A nanobody against an SCP domain-containing protein of Gaeumannomyces tritici

The target, an SCP domain-containing protein from Gaeumannomyces tritici, had the sequence: MHLPSLAVTLALLAGAAQALTPDQQKALDAHNQARKDPTLKQKRGDLSWDAGLEADAAAYARVLASKDGNLEHAKDRNDAGENLYMSFGGPGGNLFLDASNAFIGEKKLYVPACPPISMNNPAEQQAFMGYGHYTQCVWPSTSKVGMASAVSKSGKHYVVARYRPSGNMMGQSAC

The starting nanobody had the sequence: QVQLQESGGGLVQPGGSLRLSCAASGTDSNSPYMGWYRQAPGKERELVASITRAGFQFYAESVEGRFTISRDNVKNTLYLQMNSLKPEDTAMYYCRDNTEKSWGQGTQVTVSS

The predicted pose of the binder on its target:
Amino acid sequence: MHLPSLAVTLALLAGAAQALTPDQQKALDAHNQARKDPTLKQKRGDLSWDAGLEADAAAYARVLASKDGNLEHAKDRNDAGENLYMSFGGPGGNLFLDASNAFIGEKKLYVPACPPISMNNPAEQQAFMGYGHYTQCVWPSTSKVGMASAVSKSGKHYVVARYRPSGNMMGQSAC
Amino acid sequence: QVQLQESGGGLVQPGGSLRLSCAASGTDSNSPYMGWYRQAPGKERELVASITRAGFQFYAESVEGRFTISRDNVKNTLYLQMNSLKPEDTAMYYCRDNTEKSWGQGTQVTVSS
Repeated sequence: MHLPSLAVTLALLAGAAQALTPDQQKALDAHNQARKDPTLKQKRGDLSWDAGLEADAAAYARVLASKDGNLEHAKDRNDAGENLYMSFGGPGGNLFLDASNAFIGEKKLYVPACPPISMNNPAEQQAFMGYGHYTQCVWPSTSKVGMASAVSKSGKHYVVARYRPSGNMMGQSAC
Repeated sequence: QVQLQESGGGLVQPGGSLRLSCAASGTDSNSPYMGWYRQAPGKERELVASITRAGFQFYAESVEGRFTISRDNVKNTLYLQMNSLKPEDTAMYYCRDNTEKSWGQGTQVTVSS
């Protein structure tokens, strides 16, 4: 005796787009606007928000906030790029947008010269400190970003941004 | 155009502390990159510490752990907290906008032995 097989069709819901807060969306839009700058020669796509990068950023933001000190890059970023921001939480309420604008404003120190990334001496290291947040934001091969924040006991707001693939490859230009 | 005005220098004993301030004003006062430099008599001007608008800091080796750079982006003011001062920290201290390449007038720090 053979029973007919009933094929149950599972309707897979298309994955819902990650619901970003208004501040997260403003930060993403600021990055993607900077990436469309016509003075940049290389083709580059928009970044998309990545929940895994956001979760990693949140973990490290809590580390920074617990130390309540200077900004310091994480030693292990799982091959992600990293931008860091700190403020004393003044008025404005747009923490991720403010961080993104601070990174992107470093364009003044990089464009139009567009040097290859280099840190072979103290002068180059100083130069990179001035523009390296911008070049990560616009890095041609980078496709994903996630940002998170934490507040320290002294009221410092730490923002961590993580990028994948990592940018700022030695010897290459972001333009 | 940015204008920079330092304050907070003075005479202090070894081991003491001072806090320098630099008020930035003008149409370009929200610089992406600022720094403190110093010049002792007969020496070249040298970087002491720098900070981006994002708050990322760099310190010369000779001051790391003793000096703290910070900035208030609302007030457009740059700070240098100097602790555990030594006679070799005696110098004229200058604020610089590294984006506009503008300098302040300087404030004297003297650490008497």

The starting design sat across a surface of helix, strand and loop. In its CDR2, Ala54 lay against target Tyr85 and Phe103 and made a main-chain hydrogen bond with Met86, while Phe56 rested among target Leu71, His73, Leu84, Met129 and His133. Pro32 and Tyr33 of CDR1 and Thr99 of CDR3 covered helical residues, including target Glu106, Lys108, Leu109 and Gly130. Binder Tyr33 and Ser50 hydrogen-bonded to target Gln126.

All structures and binding effects described here were computed predictions, not measurements. Residues are numbered sequentially along each chain, not by an antibody scheme. Substitutions are always in the binder, and each mutant was compared with its parent sequence, the best design up to that point.

When the binder underwent Ala54→Lys, its complex was predicted to form far less readily. The alanine had fitted against the rings of target Tyr85 and Phe103, and the mutant could not be placed reliably. A long, charged side chain probably found neither room nor enough water there.

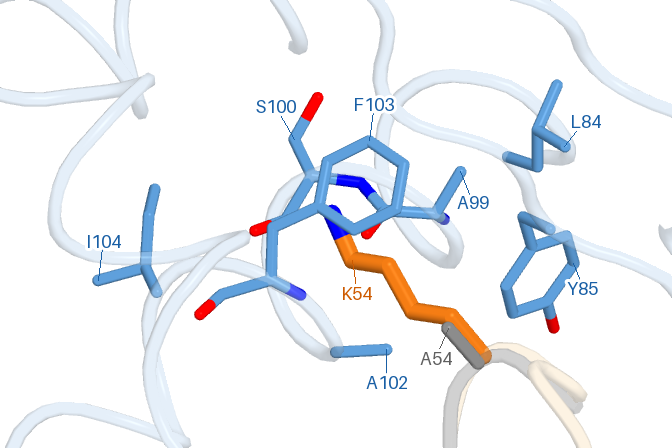
Ala54→Lys, laid onto the parent's pose near target Tyr85 and Phe103, with the old side chain gray, the new one orange and target residues blue. Here and below, any dashes link polar atoms that lie close in one sampled model; the discussion ignores those that don't recur across predictions.

As for Ser50→His/Thr52→His/Gln57→Trp, the binder was predicted to bind far worse. These CDR2 residues had respectively hydrogen-bonded to target Gln126, grazed Glu106, Met129 and His133, and hydrogen-bonded to Asn70. No dependable complex emerged. The added rings may have crowded the interface, though no single substitution could be blamed.

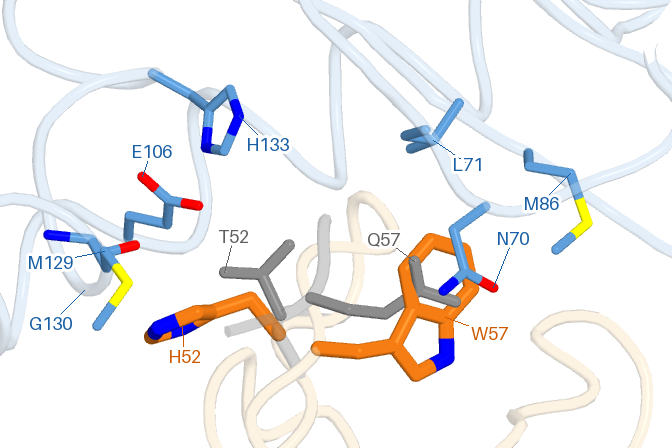
Gln57→Trp and Thr52→His, with target Asn70, Glu106, Met129 and His133.

The Asn98→Tyr mutant was expected to bind much more tightly than its parent. In CDR3, the asparagine had only brushed target Leu109, whereas the tyrosine packed against it. Binder Pro32 also gained contact with that leucine, while Thr99 lost it. A broad ring presumably covered the nonpolar side chain better than a small amide had. This mutant became the parent sequence.

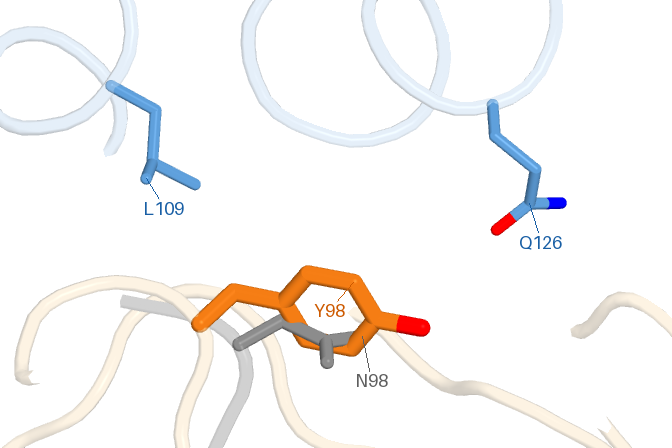
Asn98→Tyr, with target Leu109 and Gln126.

Tyr33→Ser gave a far looser predicted binder. The CDR1 tyrosine had lain over target Leu109, Met129 and Gly130 and hydrogen-bonded to Gln126; with serine, the binding mode was uncertain. Serine retained a hydroxyl but little carbon surface, suggesting that this patch needed nonpolar cover.

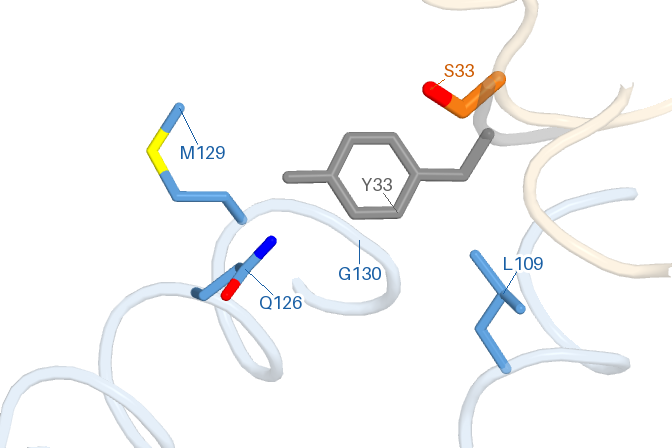
Tyr33→Ser, with target Leu109, Gln126, Met129 and Gly130.

With Ala54→Leu/Gln57→His, the complex was expected to form much less readily, and no convincing arrangement was found. Leucine was chemically suited to target Tyr85 and Phe103, but may have been too large for the space that alanine occupied. The simultaneous removal of the glutamine bonded to target Asn70 left the cause open.

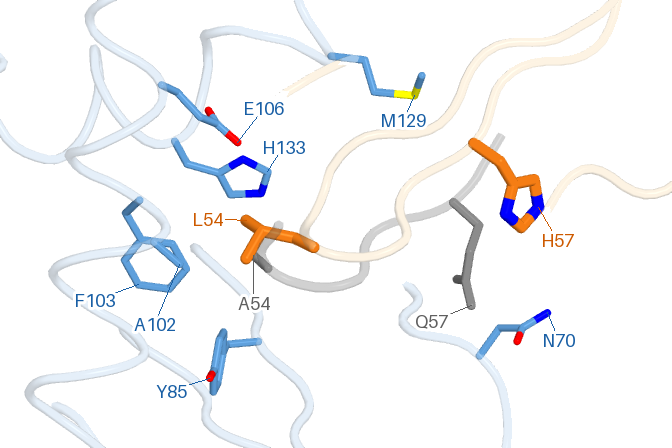
Ala54→Leu and Gln57→His, with target Asn70, Tyr85 and Phe103.

In the case of Ala54→Ser/Tyr59→Phe/Thr99→Lys, predicted binding was far worse, again without a trustworthy structure. Tyr59 of CDR2 had scarcely reached target Asn70. Serine may have brought an unsatisfied hydroxyl beside the rings that Ala54 contacted, and lysine may have been repelled by target Lys108, against which Thr99 had rested. These possibilities could not be separated.

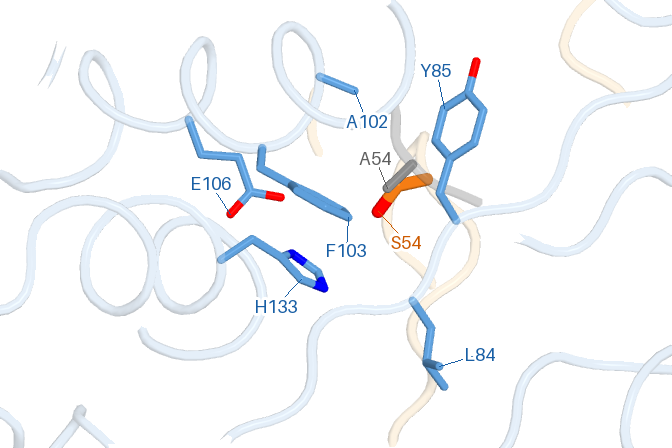
Ala54→Ser, with target Tyr85, Ala102 and Phe103.

The Arg53→Leu/Phe56→Met mutant was predicted to bind more tightly than its parent. In CDR2, leucine kept the arginine's contact with target Ala102, and methionine kept the phenylalanine's contacts with Leu71, His73, Leu84 and Met129. Binder Pro32 lost touch with target Gly105. The contacts therefore did not explain the gain, although an uncharged neighbour for Ala102 or a more flexible side chain at position 56 might have helped. Both substitutions were carried forward.

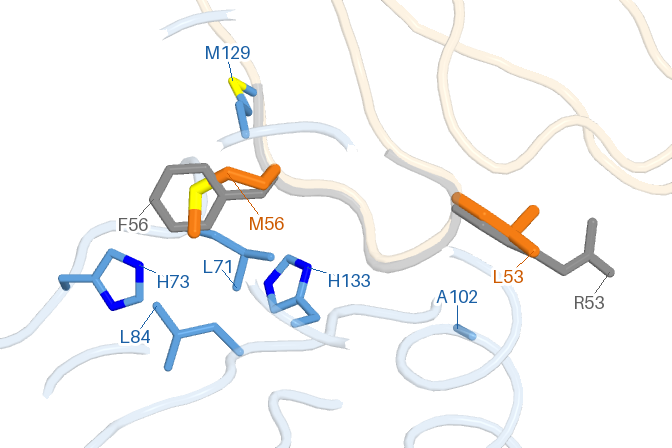
Phe56→Met and Arg53→Leu, with target Leu71, His73, Leu84, Ala102 and Met129.

Evaluation of Tyr33→Leu/Ala54→Met/Tyr59→Gln yielded a much looser predicted binder. Leu33 still covered target Leu109 and Gly130 but lost Met129 and the hydrogen bonding to Gln126, and Gln59 made no persistent contact. Met54 kept the alanine's interactions and also reached target Ala102, Glu106 and His133, yet binder Met56 lost Leu84. The extra bulk may have unsettled CDR2, but it was not tested alone. Touching more of the target did not guarantee a better fit.

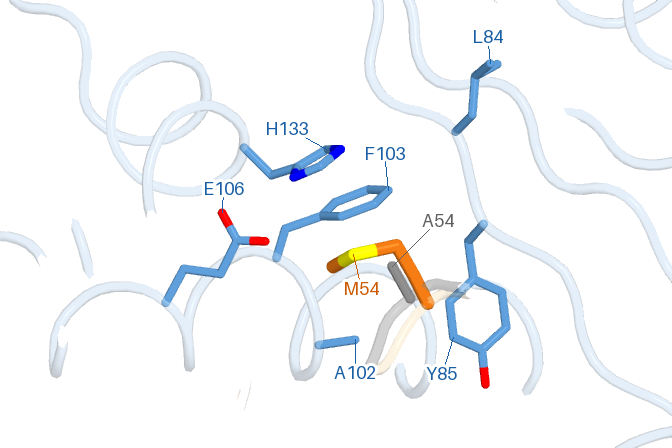
Ala54→Met, with target Tyr85, Ala102, Phe103, Glu106 and His133.

After Thr99→Ile, the complex was predicted to form about as readily as before. Isoleucine preserved the contact with target Lys108 and added Leu109, but binder Tyr98 lost its own contact with that leucine. The CDR3 neighbours seemed to have traded the same surface, and the parent sequence was kept.

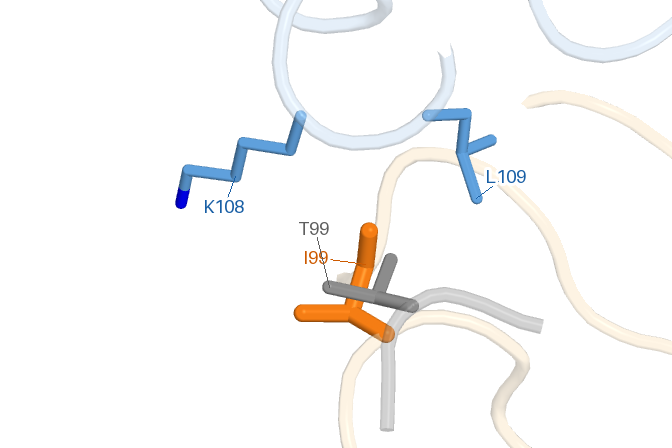
Thr99→Ile, with target Lys108 and Leu109.

As for Pro32→Trp/Ala54→Asp/Phe58→Leu, the binder was expected to bind far worse, and its position on the target was unresolved. Pro32 had fitted against target Glu106, Lys108 and Leu109, and Phe58 of CDR2 against Gln126 and Met129. A bulky ring at 32, a buried charge at 54 or reduced coverage at 58 could each have contributed.

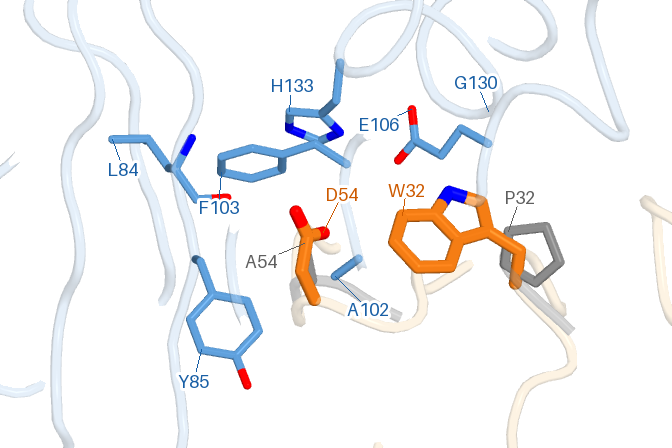
Ala54→Asp and Pro32→Trp, laid onto the parent's pose, with target Tyr85, Phe103 and Glu106.

The Pro32→Leu/Tyr33→Trp mutant was predicted to bind much less tightly than its parent and gave no reliable complex. Both substitutions enlarged CDR1 side chains that already lay against the target's helices around Leu109. Crowding was one plausible cause, and loss of the proline's restraint on the loop was another.

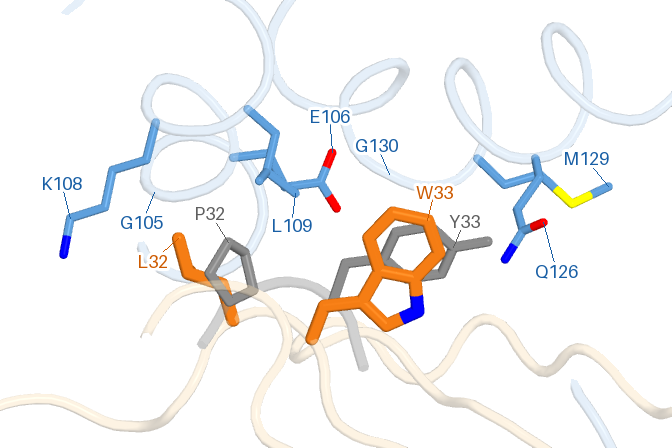
Tyr33→Trp and Pro32→Leu, with target Glu106, Leu109, Met129 and Gly130.

Asp28→Tyr/Pro32→Ala/Ser50→Ile produced a far looser predicted binder, with no well-defined placement. It removed a CDR1 acid lying just within reach of target Lys108, the proline ring, and the hydroxyl bonded to target Gln126. Since alanine added no bulk, any harm at position 32 more likely came from lost packing or rigidity, though the other substitutions might have sufficed.

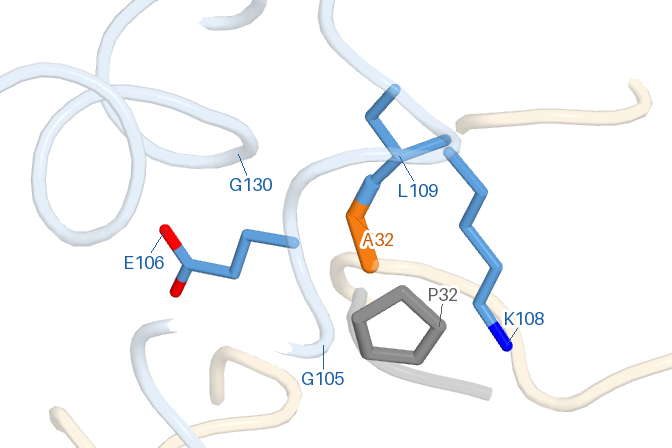
Pro32→Ala, with target Glu106, Lys108 and Leu109.

With Tyr33→Phe/Tyr59→Leu/Tyr98→Leu, the complex was expected to form about as readily as the parent's. Phe33 gave up hydrogen bonding to target Gln126 but packed against it, and still covered Leu109, Met129 and Gly130. Leu59 made no lasting contact, Leu98 only skimmed target Leu109, and binder Pro32 regained Gly105. The hydroxyl of Tyr33 thus appeared dispensable, although offsetting effects were possible. The parent sequence stayed in place.

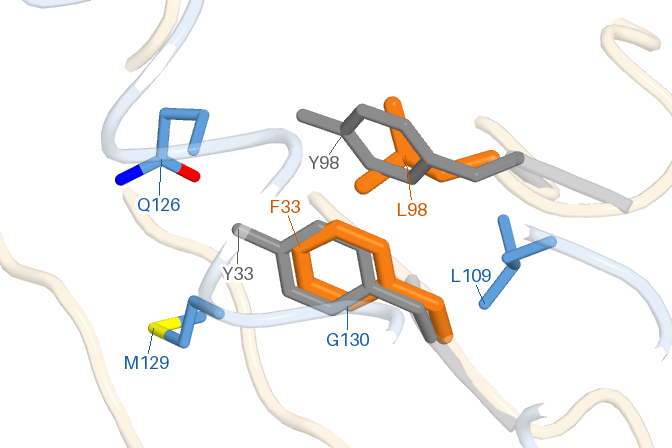
Tyr33→Phe and Tyr98→Leu, with target Leu109, Gln126, Met129 and Gly130.

In the case of Met56→Val, predicted binding was much worse. Methionine had reached target Leu71, His73, Leu84 and Met129, whereas valine met only His133. Although binder Pro32 picked up target Gly105, binder Leu47 and Phe58 lost Gln126, and Thr52 lost Met129. The short, branched valine apparently could not fill a pocket that had accepted both phenylalanine and methionine, and the neighbouring packing suffered too.

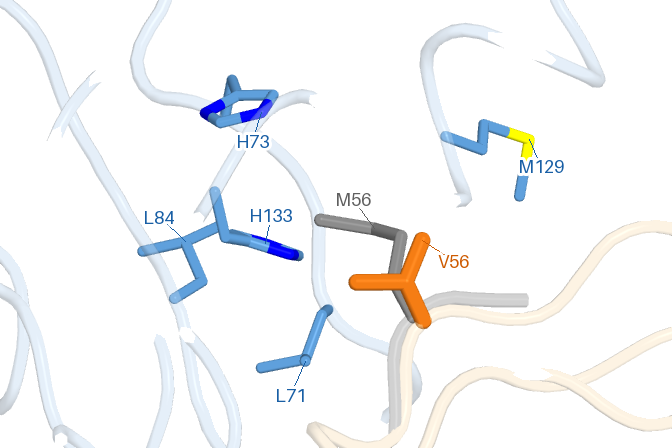
Met56→Val, with target Leu71, His73, Leu84, Met129 and His133.

The Tyr33→Leu/Gly55→Asn/Gln57→Val mutant was expected to bind more tightly than its parent. Leu33 covered target Met129 and Gly130 but gave up Leu109 and the hydrogen bonding to Gln126. Val57 still packed against target Asn70 without hydrogen-bonding to it. In CDR2, where Gly55 had merely grazed target Leu71, asparagine packed against Met86 and hydrogen-bonded to its backbone. This added tie to the strand may have outweighed the losses, but no mutant isolated it. The result also suggested that Leu33 alone had not caused the decline of the Met54 mutant. All three substitutions were retained.

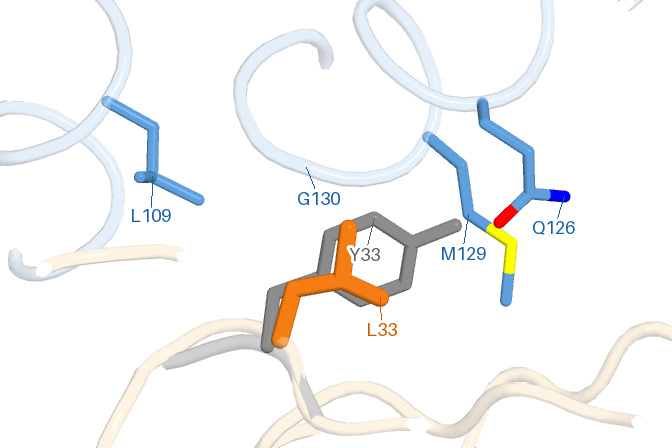
Tyr33→Leu, with target Leu109, Gln126, Met129 and Gly130.

The best design overall carried Tyr33→Leu/Arg53→Leu/Gly55→Asn/Phe56→Met/Gln57→Val/Asn98→Tyr. It was predicted to bind far better than the starting design, through a confidently modelled interface, and had the sequence: QVQLQESGGGLVQPGGSLRLSCAASGTDSNSPLMGWYRQAPGKERELVASITLANMVFYAESVEGRFTISRDNVKNTLYLQMNSLKPEDTAMYYCRDYTEKSWGQGTQVTVSS

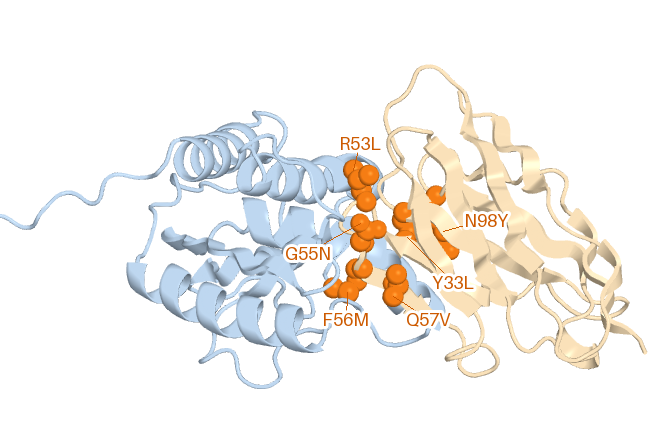
The final complex, with the target pale blue, the binder pale orange and side chains that differ from the start shown as orange spheres.

The predictions favored a binder whose CDR2 lay close along the target strand at Leu84 to Met86. They favored alanine at binder position 54, against target Tyr85 and Phe103, and a long nonpolar side chain at 56, reaching Leu71, His73, Leu84 and Met129. Leu53 beside target Ala102, Asn55 bonded to the Met86 backbone and Val57 against Asn70 were favored as parts of combinations. On the helices, the preferred binder had leucine or a single aromatic ring at 33 over target Met129 and Gly130, and tyrosine at 98 against Leu109, with threonine or isoleucine at 99. It also kept Pro32, and Ser50 bonded to target Gln126.

The clearest things to avoid were lysine at 54, serine at 33 and valine at 56. Every other replacement of Ala54, Pro32 or Ser50 also accompanied a large predicted loss, though always alongside other substitutions. Well-fitted nonpolar surface and hydrogen bonds to the target's strand appeared to matter more than the side-chain hydrogen bonds made from positions 33 and 57.